# Nanobody mutations against a DUF1653 domain-containing protein

The target is a DUF1653 domain-containing protein from Betaproteobacteria.

Target sequence: MNTTAKFQAGDQLIHLKSGGLYRVIGLGKIEANLEDVYVYEAMRNQTLWVRPKAEMEDGRFVRQIG

Starting nanobody, numbered sequentially from its first residue: QVQLQESGGGLVQAGGSLRLSCAASGSIFSIYDFGWYRQAPGKEREFVAGISSRGRTNYADSVKGRFTISRDNAKNTVYLQMNSLKPEDTAVYYCAVQDLPGLGVFLLTPNFYNYWGQGTQVTVSS

The structures are models and the effects on binding were predicted by scoring those modelled interfaces, so nothing here was measured.

## Step 1: Gly104 to Ala and Phe106 to Thr

This pair of CDR3 mutations was disfavored by the calculation, and the parent stayed as it was. In the parent, the backbones of Gly104 and Phe106 hydrogen-bonded to the backbones of the target's Glu31 and Lys29. With Ala104 and Thr106 the model gave no reliable placement, so the new contacts can't be read. Either residue can still offer a backbone hydrogen bond, so the listed contacts don't explain the loss.

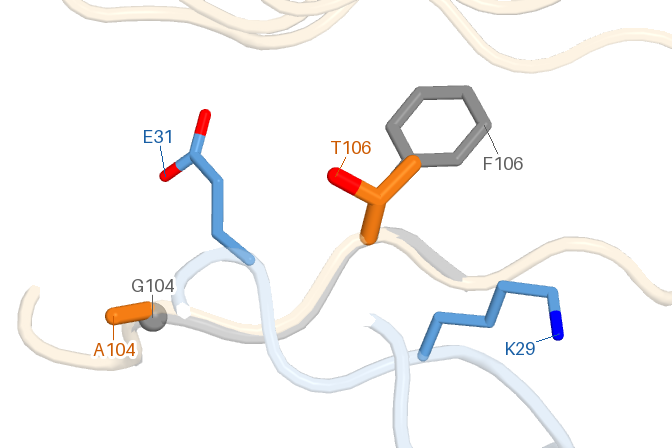
Close-up of Gly104 to Ala and Phe106 to Thr, with the old side chains in gray, the new ones in orange and the target's Lys29 and Glu31 in blue. These views use one predicted model apiece and draw its polar contacts as dashes; only those that persist from model to model count as bonds in the text.

## Step 2: Arg54 to His and Leu103 to Tyr

Together these were predicted to be deleterious, so neither was kept. Arg54, in CDR2, had formed a salt bridge with the target's Glu31, while Leu103, in CDR3, rested against the target's Val39 and Val50. The mutant's pose was too uncertain to show what replaced those contacts. One plausible cost is charge: histidine is mostly neutral at ordinary pH and so a weaker partner for glutamate. The pair doesn't show which mutation did the harm.

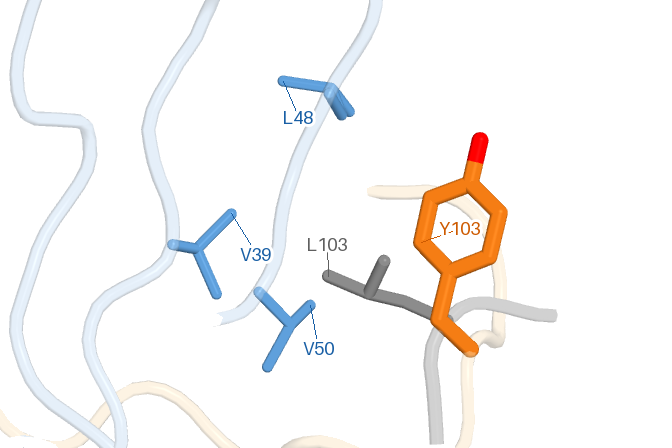
Close-up of Leu103 to Tyr, with the target's Val39, Leu48 and Val50.

## Step 3: Leu107 to Val

By the model, this single CDR3 mutation made the nanobody more likely to bind, and Val107 entered the parent. Leu107 had lain against the target's Gly26 and Val39; Val107 made only slight contact with Leu27, Gly28 and Val39. Around it, the binder's Asn58 moved from the target's Lys29 to Leu34, and Phe106 gained contact with Glu31 and Leu34. Leu103 lost Val39, and Val105 lost Val37. The smaller side chain may simply suit this spot better.

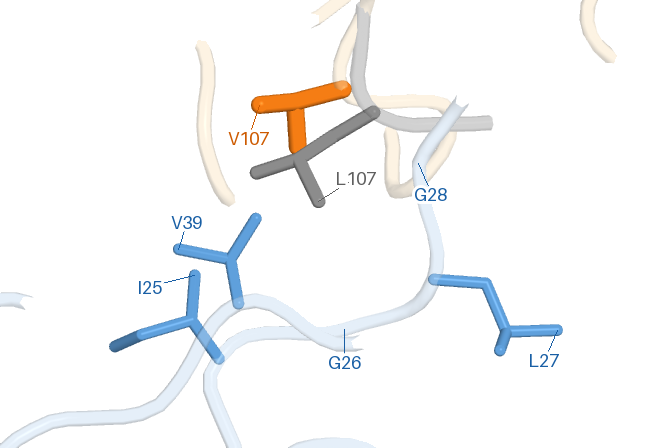
Close-up of Leu107 to Val, with the target's Ile25, Gly26, Leu27, Gly28 and Val39.

## Step 4: Ser52 to Asn and Leu108 to Val

The calculation strongly disfavored this combination, and the parent was unchanged. Ser52, in CDR2, had hydrogen-bonded to the target's Glu31 and rested against it. Leu108, in CDR3, had paired backbone to backbone with the target's Leu27 and also covered that residue with its side chain. No dependable pose came back for the double mutant. Valine's shorter side chain may cover Leu27 less well, but the asparagine could equally be at fault.

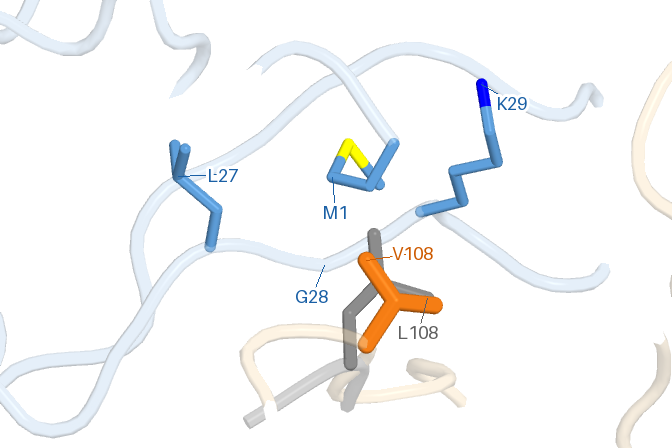
Close-up of Leu108 to Val, with the target's Met1, Leu27, Gly28 and Lys29.

## Step 5: Leu103 to Ile

Ile103 was predicted to be beneficial and joined the parent. The contacts offer no reason for it: Leu103 had only grazed the target's Val39, Leu48 and Val50, and Ile103 held no steady contact with the target at all. Both side chains are hydrophobic and of the same size, so this was a change of shape alone.

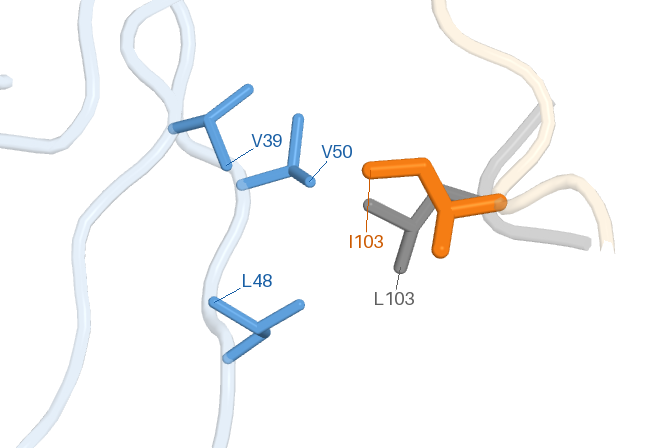
Close-up of Leu103 to Ile, with the target's Val39, Leu48 and Val50.

## Step 6: Asp33 to Asn and Leu108 to Glu

In this parent, the pair was predicted to be severely damaging and was dropped. Asp33, in CDR1, had sat near the target's Glu31, negative beside negative, so a neutral asparagine there looks reasonable on paper. Leu108 had its backbone pairing with Leu27 and side-chain contact with the same residue. The mutant's placement was unclear. Losing a hydrophobic side chain beside Leu27 is one possible cost, though the two mutations weren't separated.

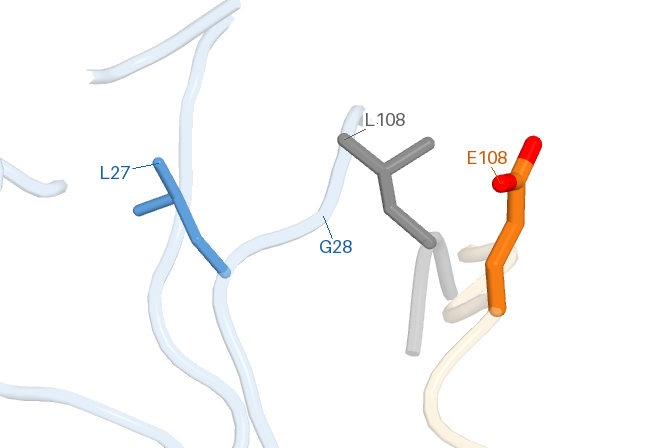
Close-up of Leu108 to Glu, with the target's Leu27 and Gly28.

## Step 7: Asn58 to Leu and Gly104 to Arg

This pair was favored by the calculation, and both mutations were carried forward. In CDR2, Leu58 lay against the target's Lys29 and Leu34, just as Asn58 had. In CDR3, Arg104 kept the backbone hydrogen bond to Glu31 that Gly104 had made, with no salt bridge recorded. A likely gain is the hydrophobic match between Leu58 and the target's Leu34, but the step doesn't divide the credit between the two.

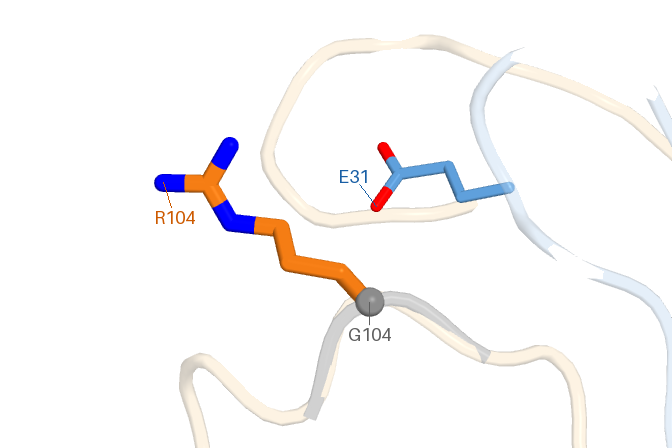
Close-up of Gly104 to Arg, with the target's Glu31.

## Step 8: Asp33 to Asn and Leu108 to Glu, in the new parent

The pair from step 6, now tried alongside Leu58 and Arg104, was predicted to be advantageous and became part of the parent. Residue 33 had no steady target contact before or after. Glu108 kept the backbone pairing with Leu27 and added contact and a salt bridge with the target's Lys29, an attraction of opposite charges that may account for the gain. Arg56 also gained a hydrogen bond to the backbone of Glu31 and contact with Leu34, and Ile103 reached Val39. In exchange, Phe106 lost Glu31 and Leu34, and Phe112 lost Ile25. The same mutations can evidently score very differently in different surroundings.

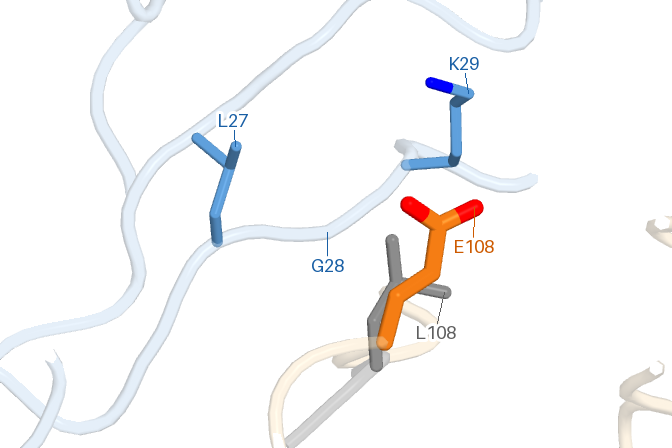
Close-up of Leu108 to Glu in the later parent, with the target's Leu27, Gly28 and Lys29.

## Step 9: Val105 to Leu and Tyr113 to Ser

Far less likely to bind, by the model, this CDR3 double mutant was set aside. Val105 had been in the middle of a hydrophobic patch, touching the target's Gly28, Ile30, Val37, Val39 and Val50. Tyr113 had rested on Ile25 and hydrogen-bonded to Glu41. The mutant's pose couldn't be trusted. Serine is too small to replace tyrosine's broad aromatic contact, which may be part of the problem; the effect of Leu105 alone is unknown.

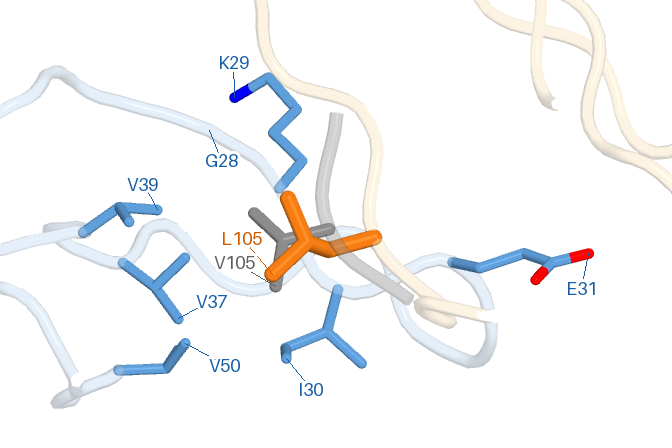
Close-up of Val105 to Leu, with the target's Gly28, Lys29, Ile30, Glu31, Val37, Val39 and Val50.

## Step 10: Ile103 to Leu

Changing this residue back to leucine was predicted to be neutral, so the parent kept Ile103. The isoleucine had touched the target's Val39, whereas the leucine touched Leu48. One hydrophobic contact was traded for another, which fits the lack of any real change.

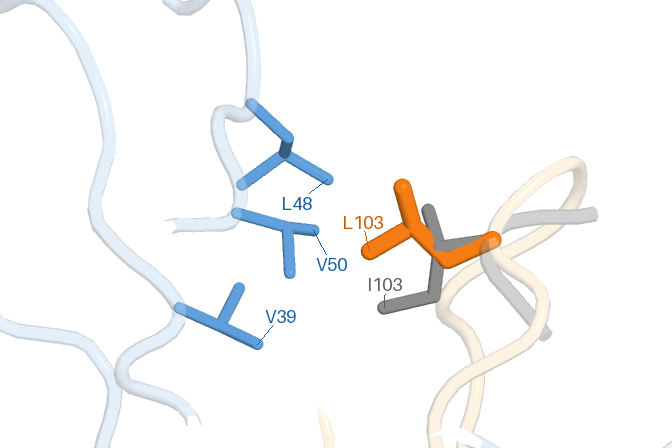
Close-up of Ile103 to Leu, with the target's Val39, Leu48 and Val50.

## Step 11: Ile31 to Gly

This CDR1 mutation was strongly disfavored by the calculation and was not kept. Ile31 had no steady contact with the target, so no lost contact explains the result. Glycine has no side chain and makes the backbone more flexible, so the loop itself may have been disturbed. The mutant had no reliable pose to check this against.

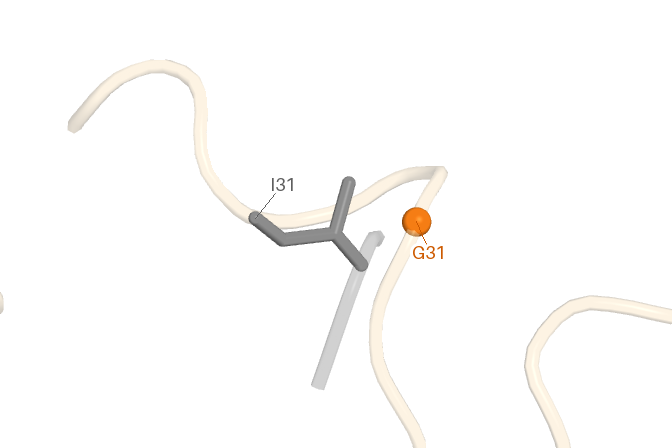
Close-up of Ile31 to Gly, where no target residue is close enough to be drawn.

## Step 12: Ser52 to Thr and Phe106 to Ser

The pair was predicted to be highly deleterious, leaving the parent in place. Ser52 had hydrogen-bonded to the target's Glu31 and rested against it, and the backbone of Phe106 had paired with that of Lys29. What the mutant did instead could not be resolved. Swapping a large aromatic side chain for a small polar one is a drastic change at 106, but the contacts don't show why it should matter, and Thr52 may have contributed.

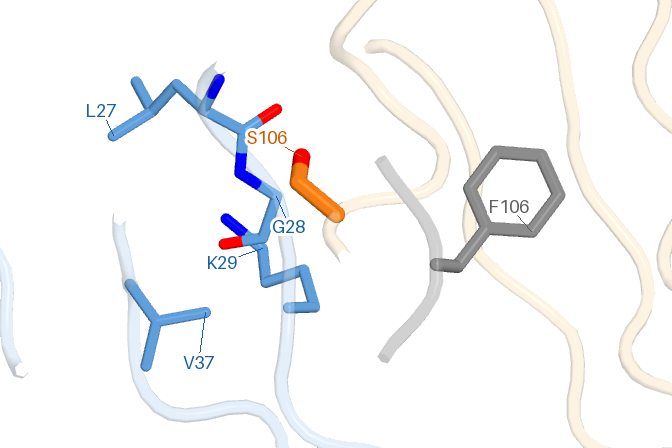
Close-up of Phe106 to Ser, with the variant laid onto the earlier design's pose and the target's Leu27, Gly28, Lys29 and Val37 shown.

## Step 13: Pro101 to Ser

Alone, this CDR3 mutation was predicted to be very damaging, and Pro101 stayed. The proline had no steady contact with the target, and the serine variant came without a trustworthy pose. The contacts therefore leave the result unexplained.

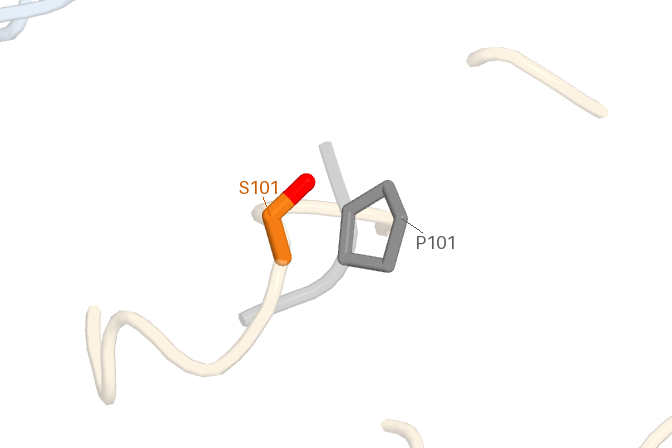
Close-up of Pro101 to Ser, where no target residue is close enough to be drawn.

## Step 14: Val107 to Leu and Phe112 to Met

These CDR3 mutations were less likely to bind, by the model, and were not adopted. Leu107 kept Val107's contacts with the target's Gly26 and Val39 and added Leu27. Met112 gave up Phe112's contact with Arg23 for a faint one with Ile25. Nearby, Ile103 lost Val39 and Tyr113 lost its hydrogen bond to Glu41. Those losses may outweigh the extra contact at 107, though the share of each mutation is unknown.

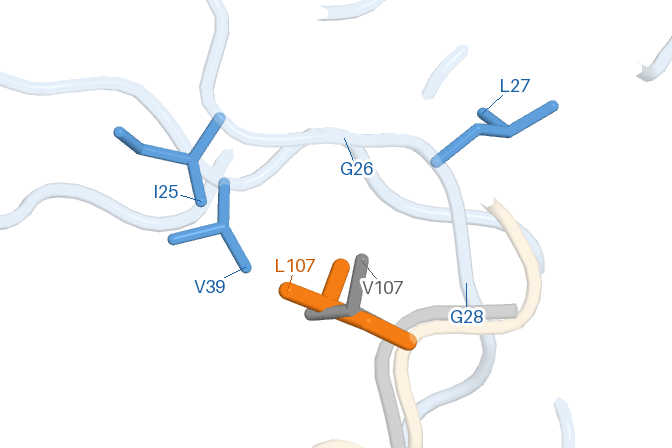
Close-up of Val107 to Leu, with the target's Ile25, Gly26, Leu27, Gly28 and Val39.

## Step 15: Ile103 to Phe

Phenylalanine here was strongly disfavored by the calculation, so Ile103 remained. The isoleucine had rested against the target's Val39; the phenylalanine had no clear placement. Since it is also hydrophobic, its larger, flat ring is the likelier difficulty.

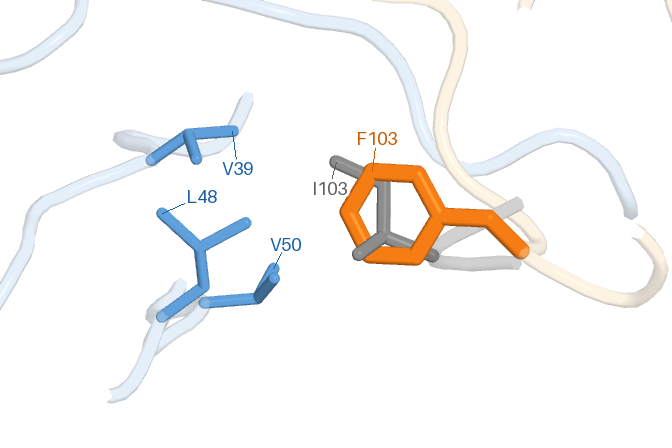
Close-up of Ile103 to Phe, with the target's Val39, Leu48 and Val50.

## Step 16: Leu100 to Ile and Val107 to Leu

This pair was predicted to be severely deleterious, and the parent held. Leu100 had made only slight contact with the target's Ile25 and Leu48, while Val107 lay against Gly26 and Val39. The mutant's contacts were not resolved. A larger side chain at 107 may again have fitted poorly, but Ile100 could also be responsible.

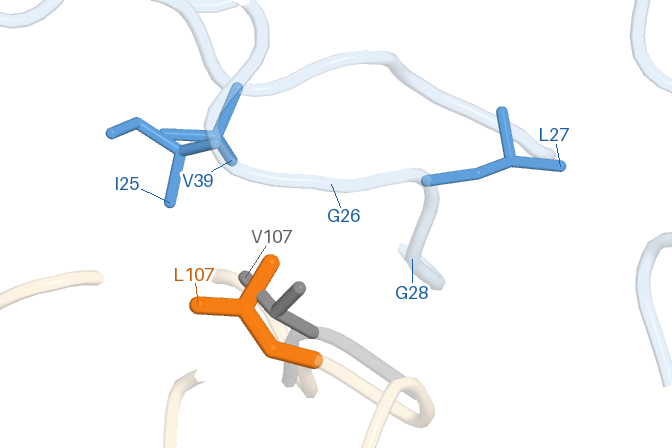
Close-up of Val107 to Leu from the second pairing, with the target's Ile25, Gly26, Leu27, Gly28 and Val39.

## Step 17: Pro101 to Ser and Ile103 to Leu

In combination, these were predicted to be beneficial, and both entered the parent. Ser101 still had no steady target contact. Leu103 exchanged Ile103's contact with Val39 for Leu48 and Val50, and Val105 gained Lys29 while losing Val37 and Val39. Alone, Leu103 had been neutral and Ser101 very damaging, so the gain belongs to the combination. The contacts don't reveal how the two cooperate.

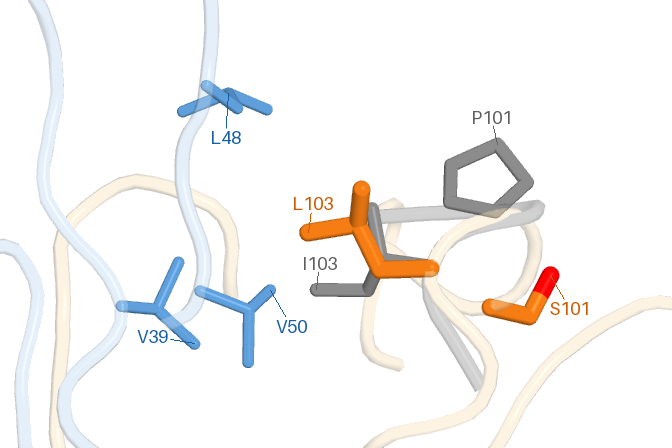
Close-up of Ile103 to Leu and Pro101 to Ser, with the target's Val39, Leu48 and Val50.

## Step 18: Leu103 to Tyr and Glu108 to Gln

The calculation disfavored this pair, and the parent was retained. Tyr103 kept contact with the target's Leu48 but lost Val50. Gln108 preserved both the backbone pairing with Leu27 and the contact with Lys29. Val105 lost Lys29, and Thr109 moved from Gly26 to Leu27. Neutral glutamine gives up the negative charge that suits Lys29, a possible cost that can't be separated from that of the tyrosine.

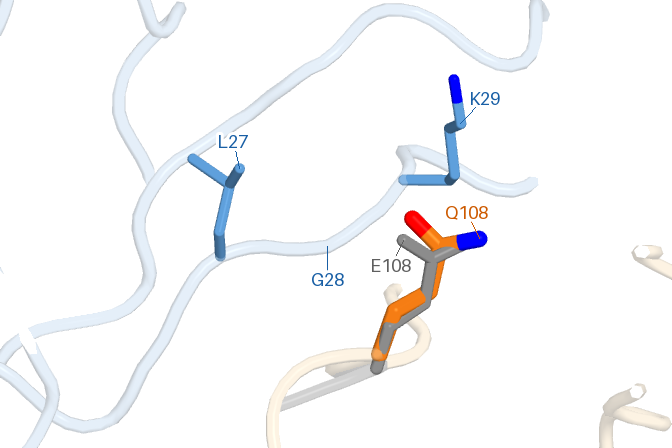
Close-up of Glu108 to Gln, with the target's Leu27, Gly28 and Lys29.

## The resulting design

The best design was the parent from step 17, predicted to be a large improvement on the start. It carries Asn33, Leu58, Ser101, Arg104, Val107 and Glu108; residue 103 is leucine again, as at the start.

Best design: QVQLQESGGGLVQAGGSLRLSCAASGSIFSIYNFGWYRQAPGKEREFVAGISSRGRTLYADSVKGRFTISRDNAKNTVYLQMNSLKPEDTAVYYCAVQDLSGLRVFVETPNFYNYWGQGTQVTVSS

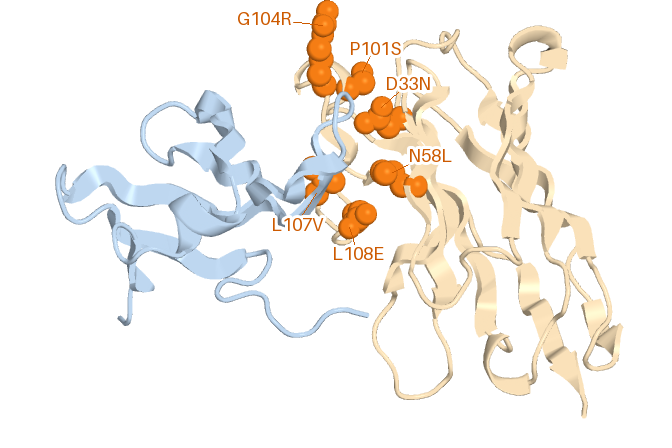
The whole final complex, with the target in pale blue, the binder in pale orange and the side chains that differ from the start as orange spheres.

## What this target wants from a binder

The predictions favor a CDR3 that runs its backbone along the target's Leu27, Lys29 and Glu31, through binder residues 108, 106 and 104. CDR2 supports it: Arg56 hydrogen-bonds to the backbone of Glu31 and Ala32, and Leu58 offers a hydrophobic side chain to Leu34.

Side-chain size matters around the target's valines. Position 103 favors leucine or isoleucine; phenylalanine failed alone, and tyrosine failed in two pairs. Position 107 favors valine, since leucine lost both times it returned, though always with a partner. Val105 and Tyr113 are best kept, although they were only tested together.

At 108, glutamate suits Lys29, but it was favored only once Leu58 and Arg104 were present. Phe106 and Ser52 are also safer unchanged: each lost with two different replacements, always within pairs.

Residues away from the target need care too. Ile31 did not tolerate glycine, and Ser101 was favored only with Leu103. A mutation that fails in one parent may therefore merit another try after its neighbors change.